Biochemist: The target is a heme-binding protein from Pseudomonadota, possibly one domain of it: MALTVTTRHVTTDAARRATEAALEHARTLGISISVAVVDRGGAVLSLVRDNDAPFHTASIAEDKAATAASFGAPTAAFGEALHNMGPVVFHGILQRSRMAAFGGGLPIMHDDERVGGIGVSGGKAEQDEACARAGLDALKA

The starting design is a 71-residue minibinder: MSEKEKEIERLEKEMEEILKEMFEKFSGDEFEFYKDLVLRGGVQDDEAFKEFAPLYNRLTYLYNKIMALRQ

Co-folded model of the target and the binder:
């Protein structure tokens, strides 16, 4: 029985690239957002809020990133799963901190390994997820 | 179906109706923000929060009542 495990984390440099690409995509959509990138353990590597994005969007973006990193799924899918389990489960789970059940959070994957999460808040859920996707697409190059 | 089970079902239906109303009135980001504010015991002087908080507090009341019946 092994006593320890090794985990991989997205780098700070990659987090900055993903953040910049998400912000650029938001500009093309005409919205103002916050973007957060967390490592595999949910610790923040990057957190940027556009000046015009409401200040609350920063913590929401962080929660979306952490949720996606933890569960390995888009926050939209996580929220749909909770909703399908009924209102008691939905309410009970979402009373915990650092959980977000609406679109805009995506896991960061490398070689089939989860290495972090990215979260976006400030637009509609679909726009937030599109910005997060643009961030991840910048890492494929 | 027992009387406890009927009561739980009635409470869950009310919770679902409240959640449906909240999803119609609040965006996902608003829901997440105001939920966090309520859970921290905070307040905000705006009309959206004044509408959100009573609905969310009713959900918590119903949740706690169901948990008590299930123990």
């Amino acid at each position: 029985m092994a006593l320890t495990v090794t985990t991989r984390h997205v780098t700070t440099d990659a987090a900055r690239r993903a953040t910049e690409a998400a912000l650029e995509h938001a500009r093309t959509l005409g919205i103002s957002i916050s973007v957060a990138v967390v490592d595999r353990g949910g610790a923040v590597l990057s957190l940027v809020r556009d000046n015009d994005a409401p200040f609350h969007t920063a913590s929401i973006a962080e929660d979306k990133a952490a949720t996606a990193a933890s569960f390995g799924a888009p926050t939209a899918a996580f929220g749909e799963a909770l909703h399908n389990m009924g209102p008691v489960v939905f309410h009970g789970i979402l009373q915990r901190s650092r959980m977000a059940a609406f679109g805009g959070g995506l896991p960061i994957m490398h070689d089939d390994e989860r290495v972090g999460g990215i979260g976006v808040s400030g637009g509609k859920a679909e726009q937030d997820e599109a910005c997060a996707r643009a961030g991840l697409d910048a890492l494929k190059a | 179906m027992s009387e406890k089970e009927k009561e739980i079902e009635r409470l869950e239906k009310e919770m679902e109706e409240i959640l449906k109303e909240m999803f119609e009135k609040f965006s996902g980001d608003e829901f997440e923000f105001y939920k966090d504010l309520v859970l921290r015991g905070g307040v905000q002087d705006d009309e959206a929060f004044k509408e959100f908080a009573p609905l969310y507090n009713r959900l918590t009341y119903l949740y706690n009542k169901i948990m008590a019946l299930r123990q």

How does it sit?

Structural biologist: The structures and binding effects here, however plausible, are computed rather than measured. Binder helices 1 and 3 flank the target helix bearing Pro87, Val88, Phe90 and His91. Helix 2 lays Phe31 and Glu32 against target Phe102, while its Asp29 reaches target Lys64 and Ser121.

Biochemist: The first trial changes binder Phe31 to Tyr and Phe33 to Tyr, both in helix 2. What happens?

Structural biologist: The pair is predicted to boost binding, and this becomes the parent sequence. Tyr31 still rests on target Phe90 and Phe102, and Tyr33 on target His56, while binder Glu32 loses touch with target Ile60. The added hydroxyls make no evident hydrogen bonds to the target, so the contacts leave the gain unexplained.

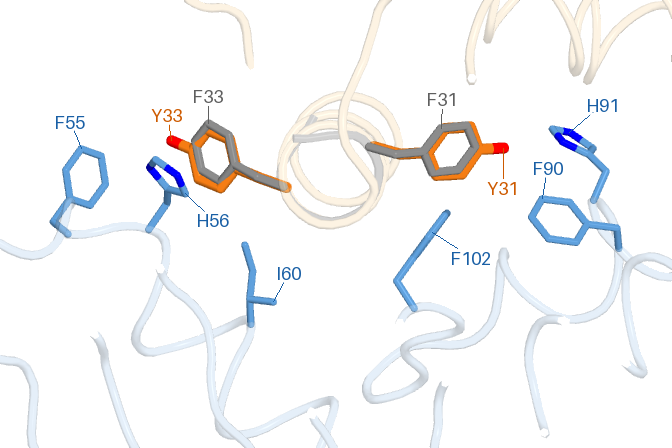
Phe31 to Tyr and Phe33 to Tyr near target His56, Phe90 and Phe102, with old side chains gray, new ones orange and target residues blue. The close-ups each come from a single predicted structure, whose polar contacts are dashed; the text follows the consensus of the predictions, so the two can differ.

Biochemist: What about Asp46 to Ser in a binder loop, with Tyr63 to Phe in helix 3?

Structural biologist: That scores level with the parent sequence, which stays. Position 46 has no steady target contact either way. Phe63 covers target Val88, His91 and Gly92 as tyrosine does, suggesting the ring matters more than its hydroxyl.

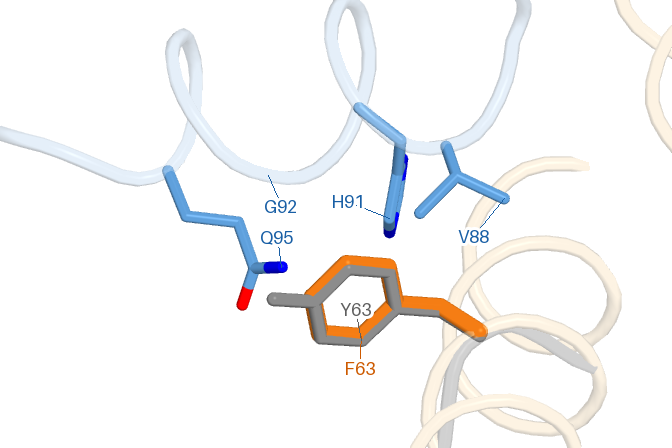
Tyr63 to Phe beside target Val88, His91 and Gly92.

Biochemist: And Tyr63 to Phe with the loop substitution Gly42 to Gln?

Structural biologist: Predicted binding is essentially unchanged, so neither is kept. Neither residue at 42 engages the target, and Phe63 again preserves the tyrosine's contacts.

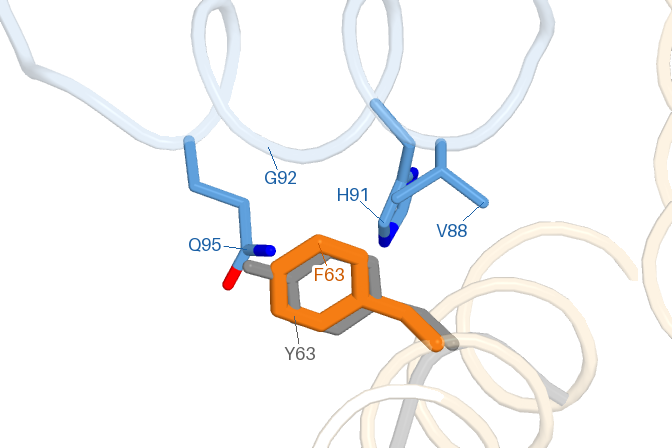
Tyr63 to Phe with target Val88, His91 and Gly92.

Biochemist: Suppose Phe23 goes to Gly in helix 1, and Tyr56 to Trp in helix 3?

Structural biologist: By the model, that is about as likely to bind, and the parent sequence stands. Glycine gives up contact with target His83, Phe90 and Phe102, while the larger Trp56 extends from target His91 to Leu94 and Gln95. Binder Glu32 also regains target Ile60, and binder Lys35 hydrogen-bonds to the target Met99 backbone. Gains and losses may cancel.

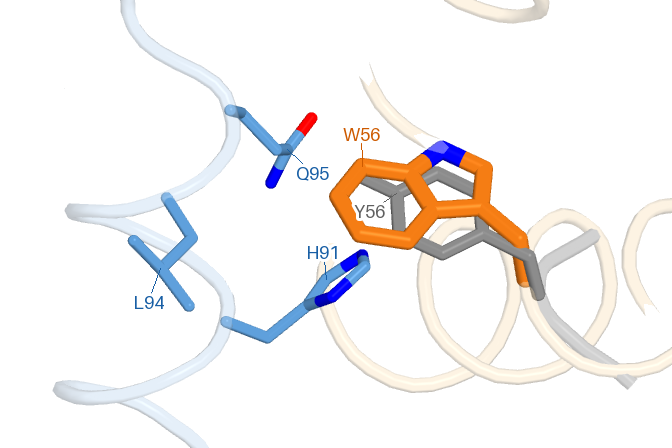
Tyr56 to Trp near target His91, Leu94 and Gln95.

Biochemist: What if Tyr56 to Trp comes with Glu32 to Leu in helix 2?

Structural biologist: This design is predicted to bind more tightly and becomes the parent sequence. Leu32 sacrifices a hydrogen bond to the target Ala101 backbone but nestles among target Ile60, Ala100 and Phe102, a nonpolar patch that probably suits it better than a carboxylate. Trp56 again reaches target Leu94 and Gln95. Binder Tyr31 also gains target Leu94, and binder Lys35 hydrogen-bonds to the target Arg96 backbone. Either substitution could contribute.

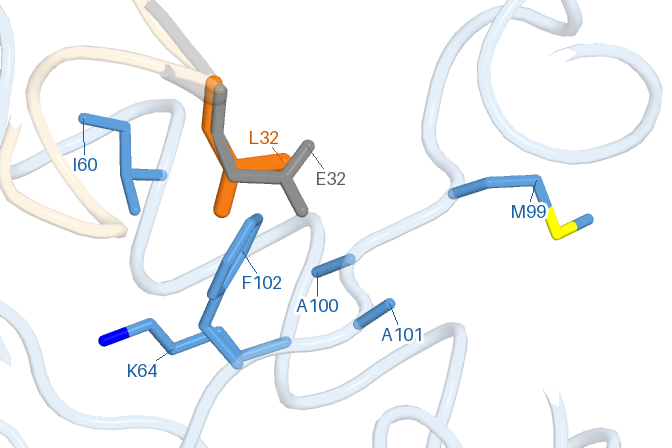
Glu32 to Leu among target Ile60, Ala100, Ala101 and Phe102.

Biochemist: How do Tyr63 to Phe and Met67 to Leu fare, both in helix 3?

Structural biologist: They are computed to be neutral and are not adopted. Phe63 retains the same neighbors, and Leu67 loses only the methionine's faint touch on target Val88.

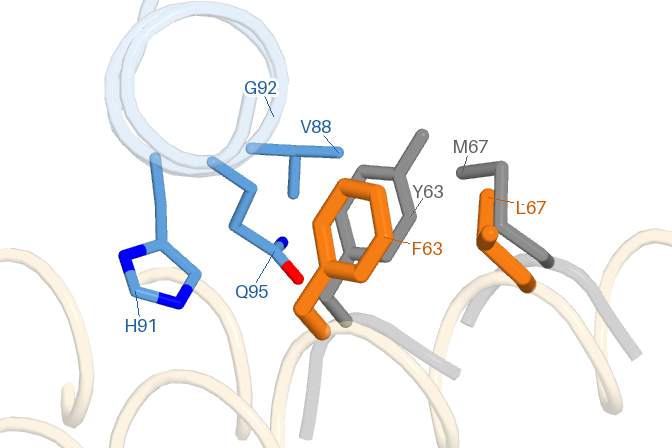
Tyr63 to Phe and Met67 to Leu near target Val88, His91 and Gly92.

Biochemist: And Met67 to Leu with Lys13 to Asp in helix 1?

Structural biologist: The variant scores alongside the parent sequence, which remains. The charge reversal at 13 lies outside the interface, and Leu67 again falls short of target Val88.

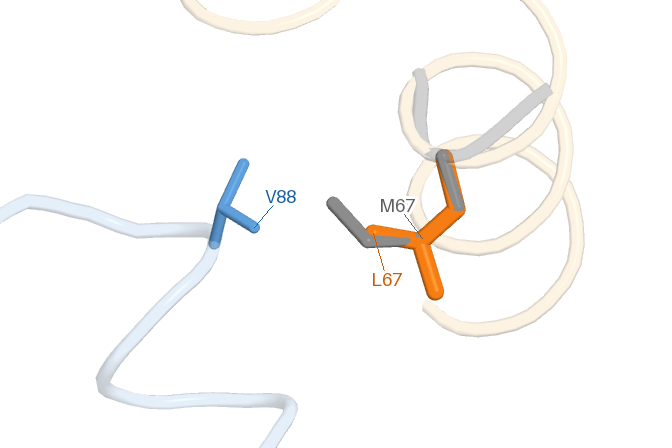
Met67 to Leu near target Val88.

Biochemist: What comes of Phe23 to Leu, with Trp56 back to Tyr?

Structural biologist: No clear change in binding is predicted, so the parent sequence holds. Leu23 keeps only target Phe102, and Tyr56 only target His91. Binder Tyr31 loses target Leu94, and binder Lys35 its bond to target Arg96. Tolerating these losses hints that Leu32 matters more than Trp56, though no trial isolates it.

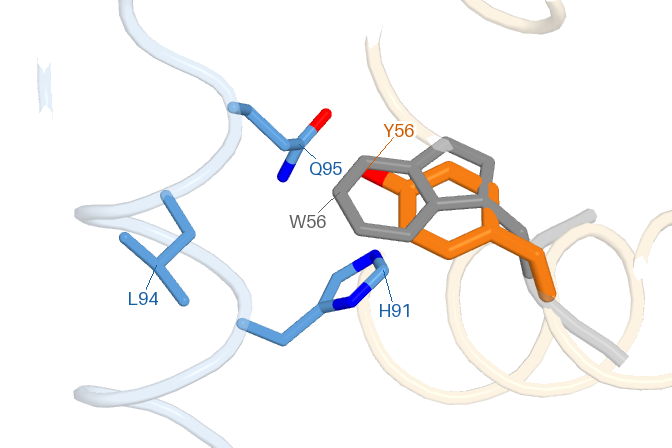
Trp56 to Tyr beside target His91, Leu94 and Gln95.

Biochemist: Take Leu59 to Phe and Met67 to Gln, in helix 3.

Structural biologist: Together they are predicted to diminish binding and are dropped. Gln67 grazes target Val88 as methionine does. Phe59 adds target Pro87 to its contact with His91, but binder Met15 loses target His91, Trp56 loses target Leu94, and the Lys35 bond to target Arg96 goes. The ring may crowd its neighbors.

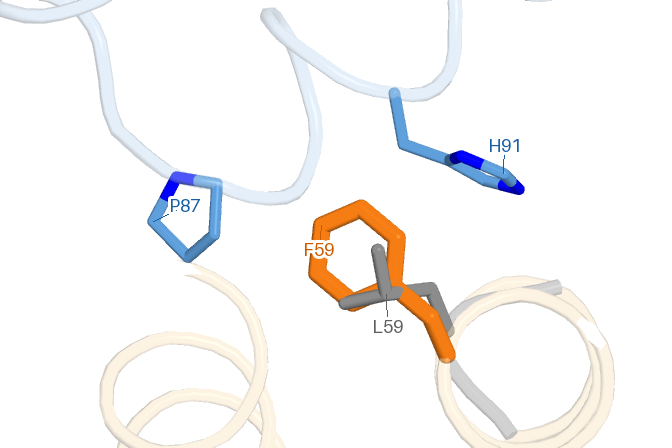
Leu59 to Phe beside target Pro87 and His91.

Biochemist: What about Lys35 to Gly in helix 2, with Trp56 to Tyr?

Structural biologist: That scores below the parent sequence and is set aside. Glycine loses the lysine's contact with target Leu94 and its hydrogen bonds to the backbone of target Leu94 and Arg96. Tyr56 retreats to target His91, and binder Thr60 loses a backbone hydrogen bond to that histidine. Since Tyr56 is tolerated in another pairing, I suspect the glycine, which can also destabilize a helix.

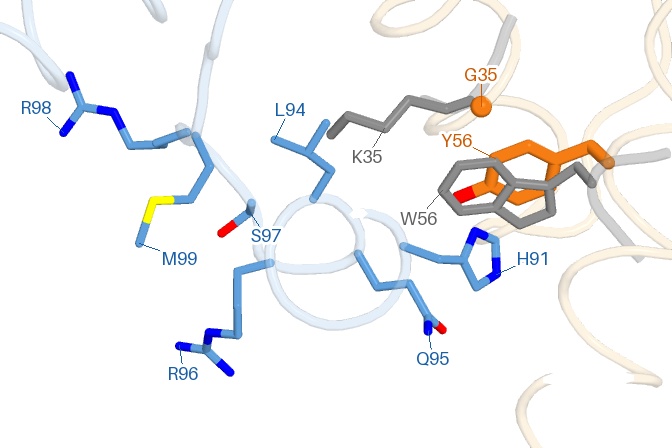
Trp56 to Tyr and Lys35 to Gly near target His91, Leu94, Gln95 and Arg96.

Biochemist: And Leu32 to Phe, with Ile66 to Val in helix 3?

Structural biologist: The model makes this less likely to bind, so neither is carried forward. Phe32 keeps the leucine's partners and adds target Asp63, Arg98 and Met99, but binder Tyr31 loses target Leu94. Val66 still meets target Val88. The ring may be too bulky, or the smaller valine less snug, and more contacts need not mean a better fit.

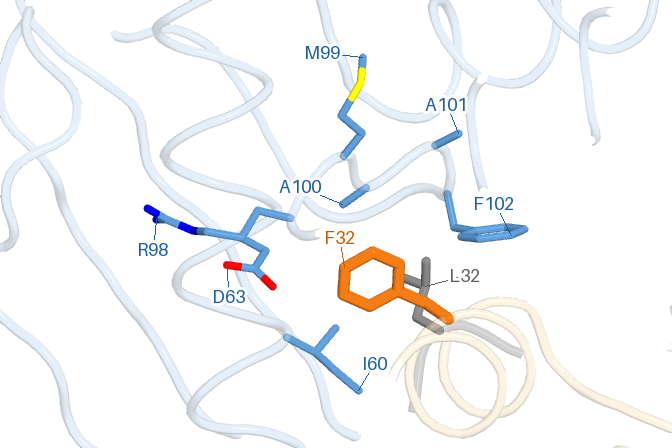
Leu32 to Phe among target Ile60, Asp63, Arg98, Met99, Ala100 and Phe102.

Biochemist: How about Glu16 to Leu in helix 1, and Asp29 to His in helix 2?

Structural biologist: That design is predicted to bind far more weakly and is discarded. Either residue at 16 just brushes target Pro87. His29 still touches target Ile60 but loses the salt bridge to target Lys64 and the hydrogen bonds to target Ser121 and the Gly122 backbone. Removing a negative charge near target Asp128 apparently cannot make up for that.

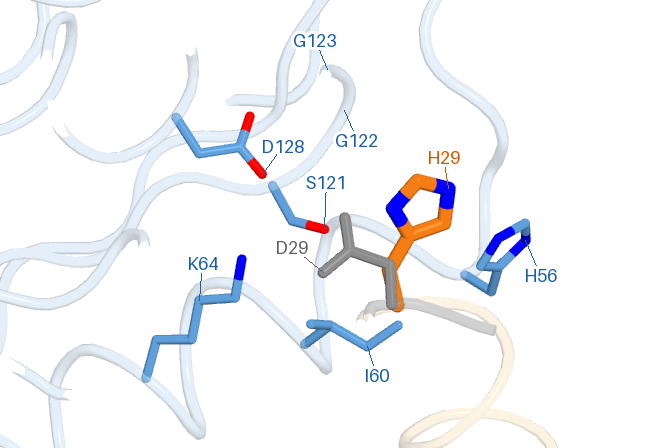
Asp29 to His near target Ile60, Lys64, Ser121, Gly122 and Asp128.

Biochemist: What do Leu39 to Phe in helix 2 and Arg70 to Ala near the binder's C-terminus do?

Structural biologist: They leave predicted binding about where it is and are not retained. Phe39 meets target Gln95 more lightly than leucine, and Ala70 gives up only a glancing contact with target Val88.

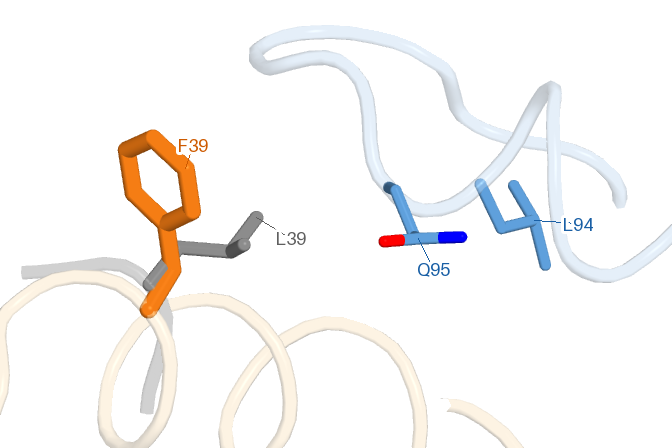
Leu39 to Phe beside target Leu94 and Gln95.

Biochemist: And Asp29 to Glu, with Met67 to Trp?

Structural biologist: The combination is computed to be unfavorable, and the parent sequence stays. Trp67 merely skims target Val88. Glu29 preserves the salt bridge to target Lys64 and the bond to Ser121, but loses target Ile60 and the Gly122 backbone bond. The charge is the same, so the extra length may be the trouble.

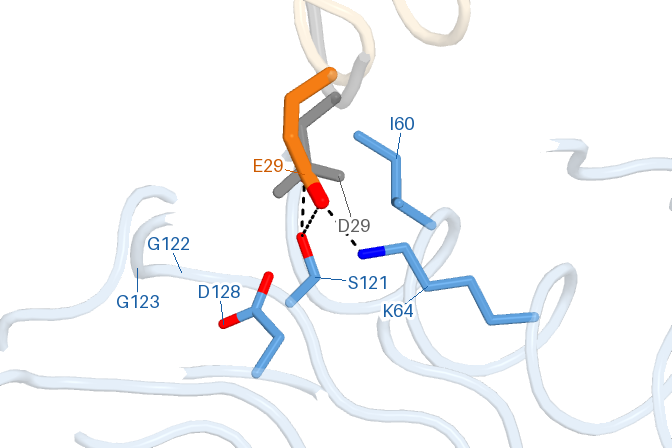
Asp29 to Glu with target Ile60, Lys64, Ser121 and Gly122.

Biochemist: What if Leu39 to Phe joins Tyr63 to Phe?

Structural biologist: The result scores about the same as the parent sequence and does not replace it. Phe39 lies against target Gln95, and Phe63 against target Val88, His91 and Gly92, just like the residues they replace.

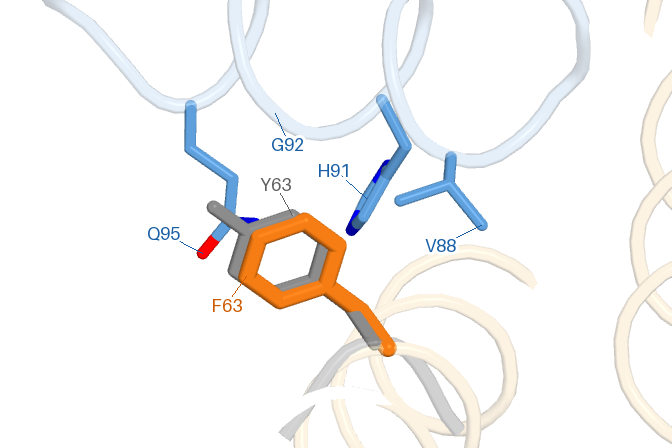
Tyr63 to Phe against target Val88, His91 and Gly92.

Biochemist: And Asp29 to Glu with Leu59 to Phe?

Structural biologist: This pair is predicted to diminish binding sharply and is rejected. Glu29 reaches target Ile60, Lys64 and Ser121 but again misses the Gly122 backbone. Phe59 gains target Pro87, with the same losses at binder Met15, Lys35 and Trp56 as before. Two separate penalties may be adding up.

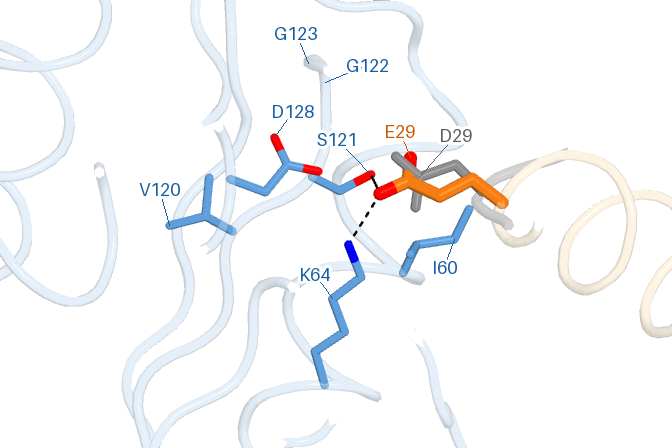
Asp29 to Glu near target Ile60, Lys64, Ser121 and Gly122.

Biochemist: How do Tyr33 to Arg and Leu39 to Glu do in helix 2?

Structural biologist: By the model, binding is neither more nor less likely, so the parent sequence remains. Arg33 still leans on target His56, Glu39 only grazes target Gln95, and binder Lys35 loses its bond to target Arg96. Both positions seem to accept charge.

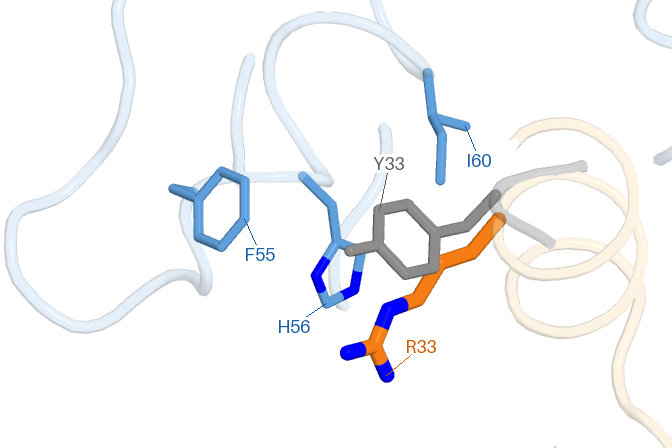
Tyr33 to Arg beside target Phe55, His56 and Ile60.

Biochemist: What about Glu12 to Asp in helix 1, with Leu59 to Phe?

Structural biologist: That is predicted to bind more weakly and is not kept. The shorter Asp12 trades target Val88 for Pro87. Phe59 also reaches Pro87, while binder Met15 again loses target His91, and binder Lys35 loses its nonpolar contact with target Leu94 and its bond to Arg96. Phe59 is the recurring suspect, though it never appears alone.

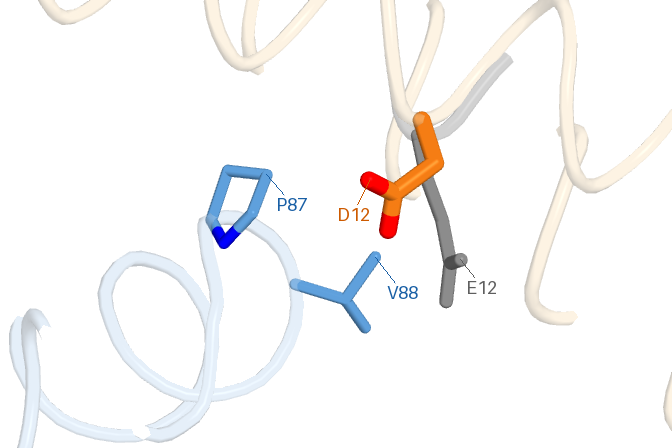
Glu12 to Asp near target Pro87 and Val88.

Biochemist: Which design comes out best overall?

Structural biologist: The one carrying Phe31 to Tyr, Glu32 to Leu, Phe33 to Tyr and Tyr56 to Trp. It scores above the starting design, and its predicted interface is confident: MSEKEKEIERLEKEMEEILKEMFEKFSGDEYLYYKDLVLRGGVQDDEAFKEFAPLWNRLTYLYNKIMALRQ

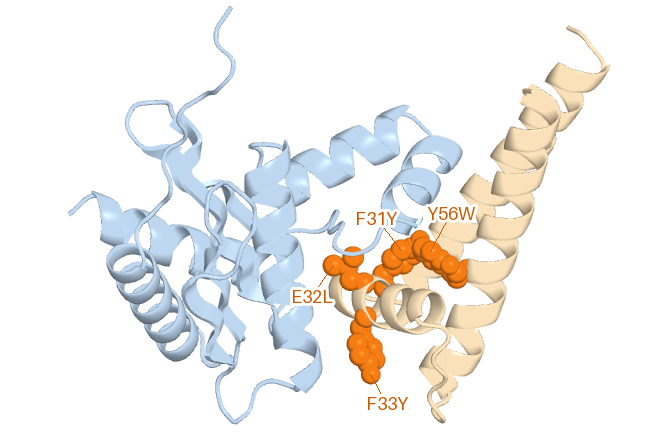
The final complex, with the target pale blue, the binder pale orange and side chains that differ from the start as orange spheres.

Biochemist: So what does this target want from a binder?

Structural biologist: The predictions favor a short carboxylate at binder position 29, engaging target Lys64, Ser121 and the Gly122 backbone. Beside it they favor leucine at 32 against target Ile60, Ala100 and Phe102, an aromatic ring at 31 over target Phe90 and Phe102, and lysine at 35 reaching the target Leu94 backbone.

Around target Val88 and His91, they favor binder Met15 and Leu59, hydrogen bonding from Thr60, and aromatic rings at 56 and 63, where tyrosine is interchangeable with tryptophan and phenylalanine respectively. Binder positions 23, 33 and 39 appear tolerant, as do the peripheral 13, 42, 46 and 70.

The predictions disfavor designs with histidine or glutamate at 29, glycine at 35, or phenylalanine at 59 or 32. Each preference is inferred from paired substitutions, with the most consistent evidence behind keeping Asp29 and Leu59.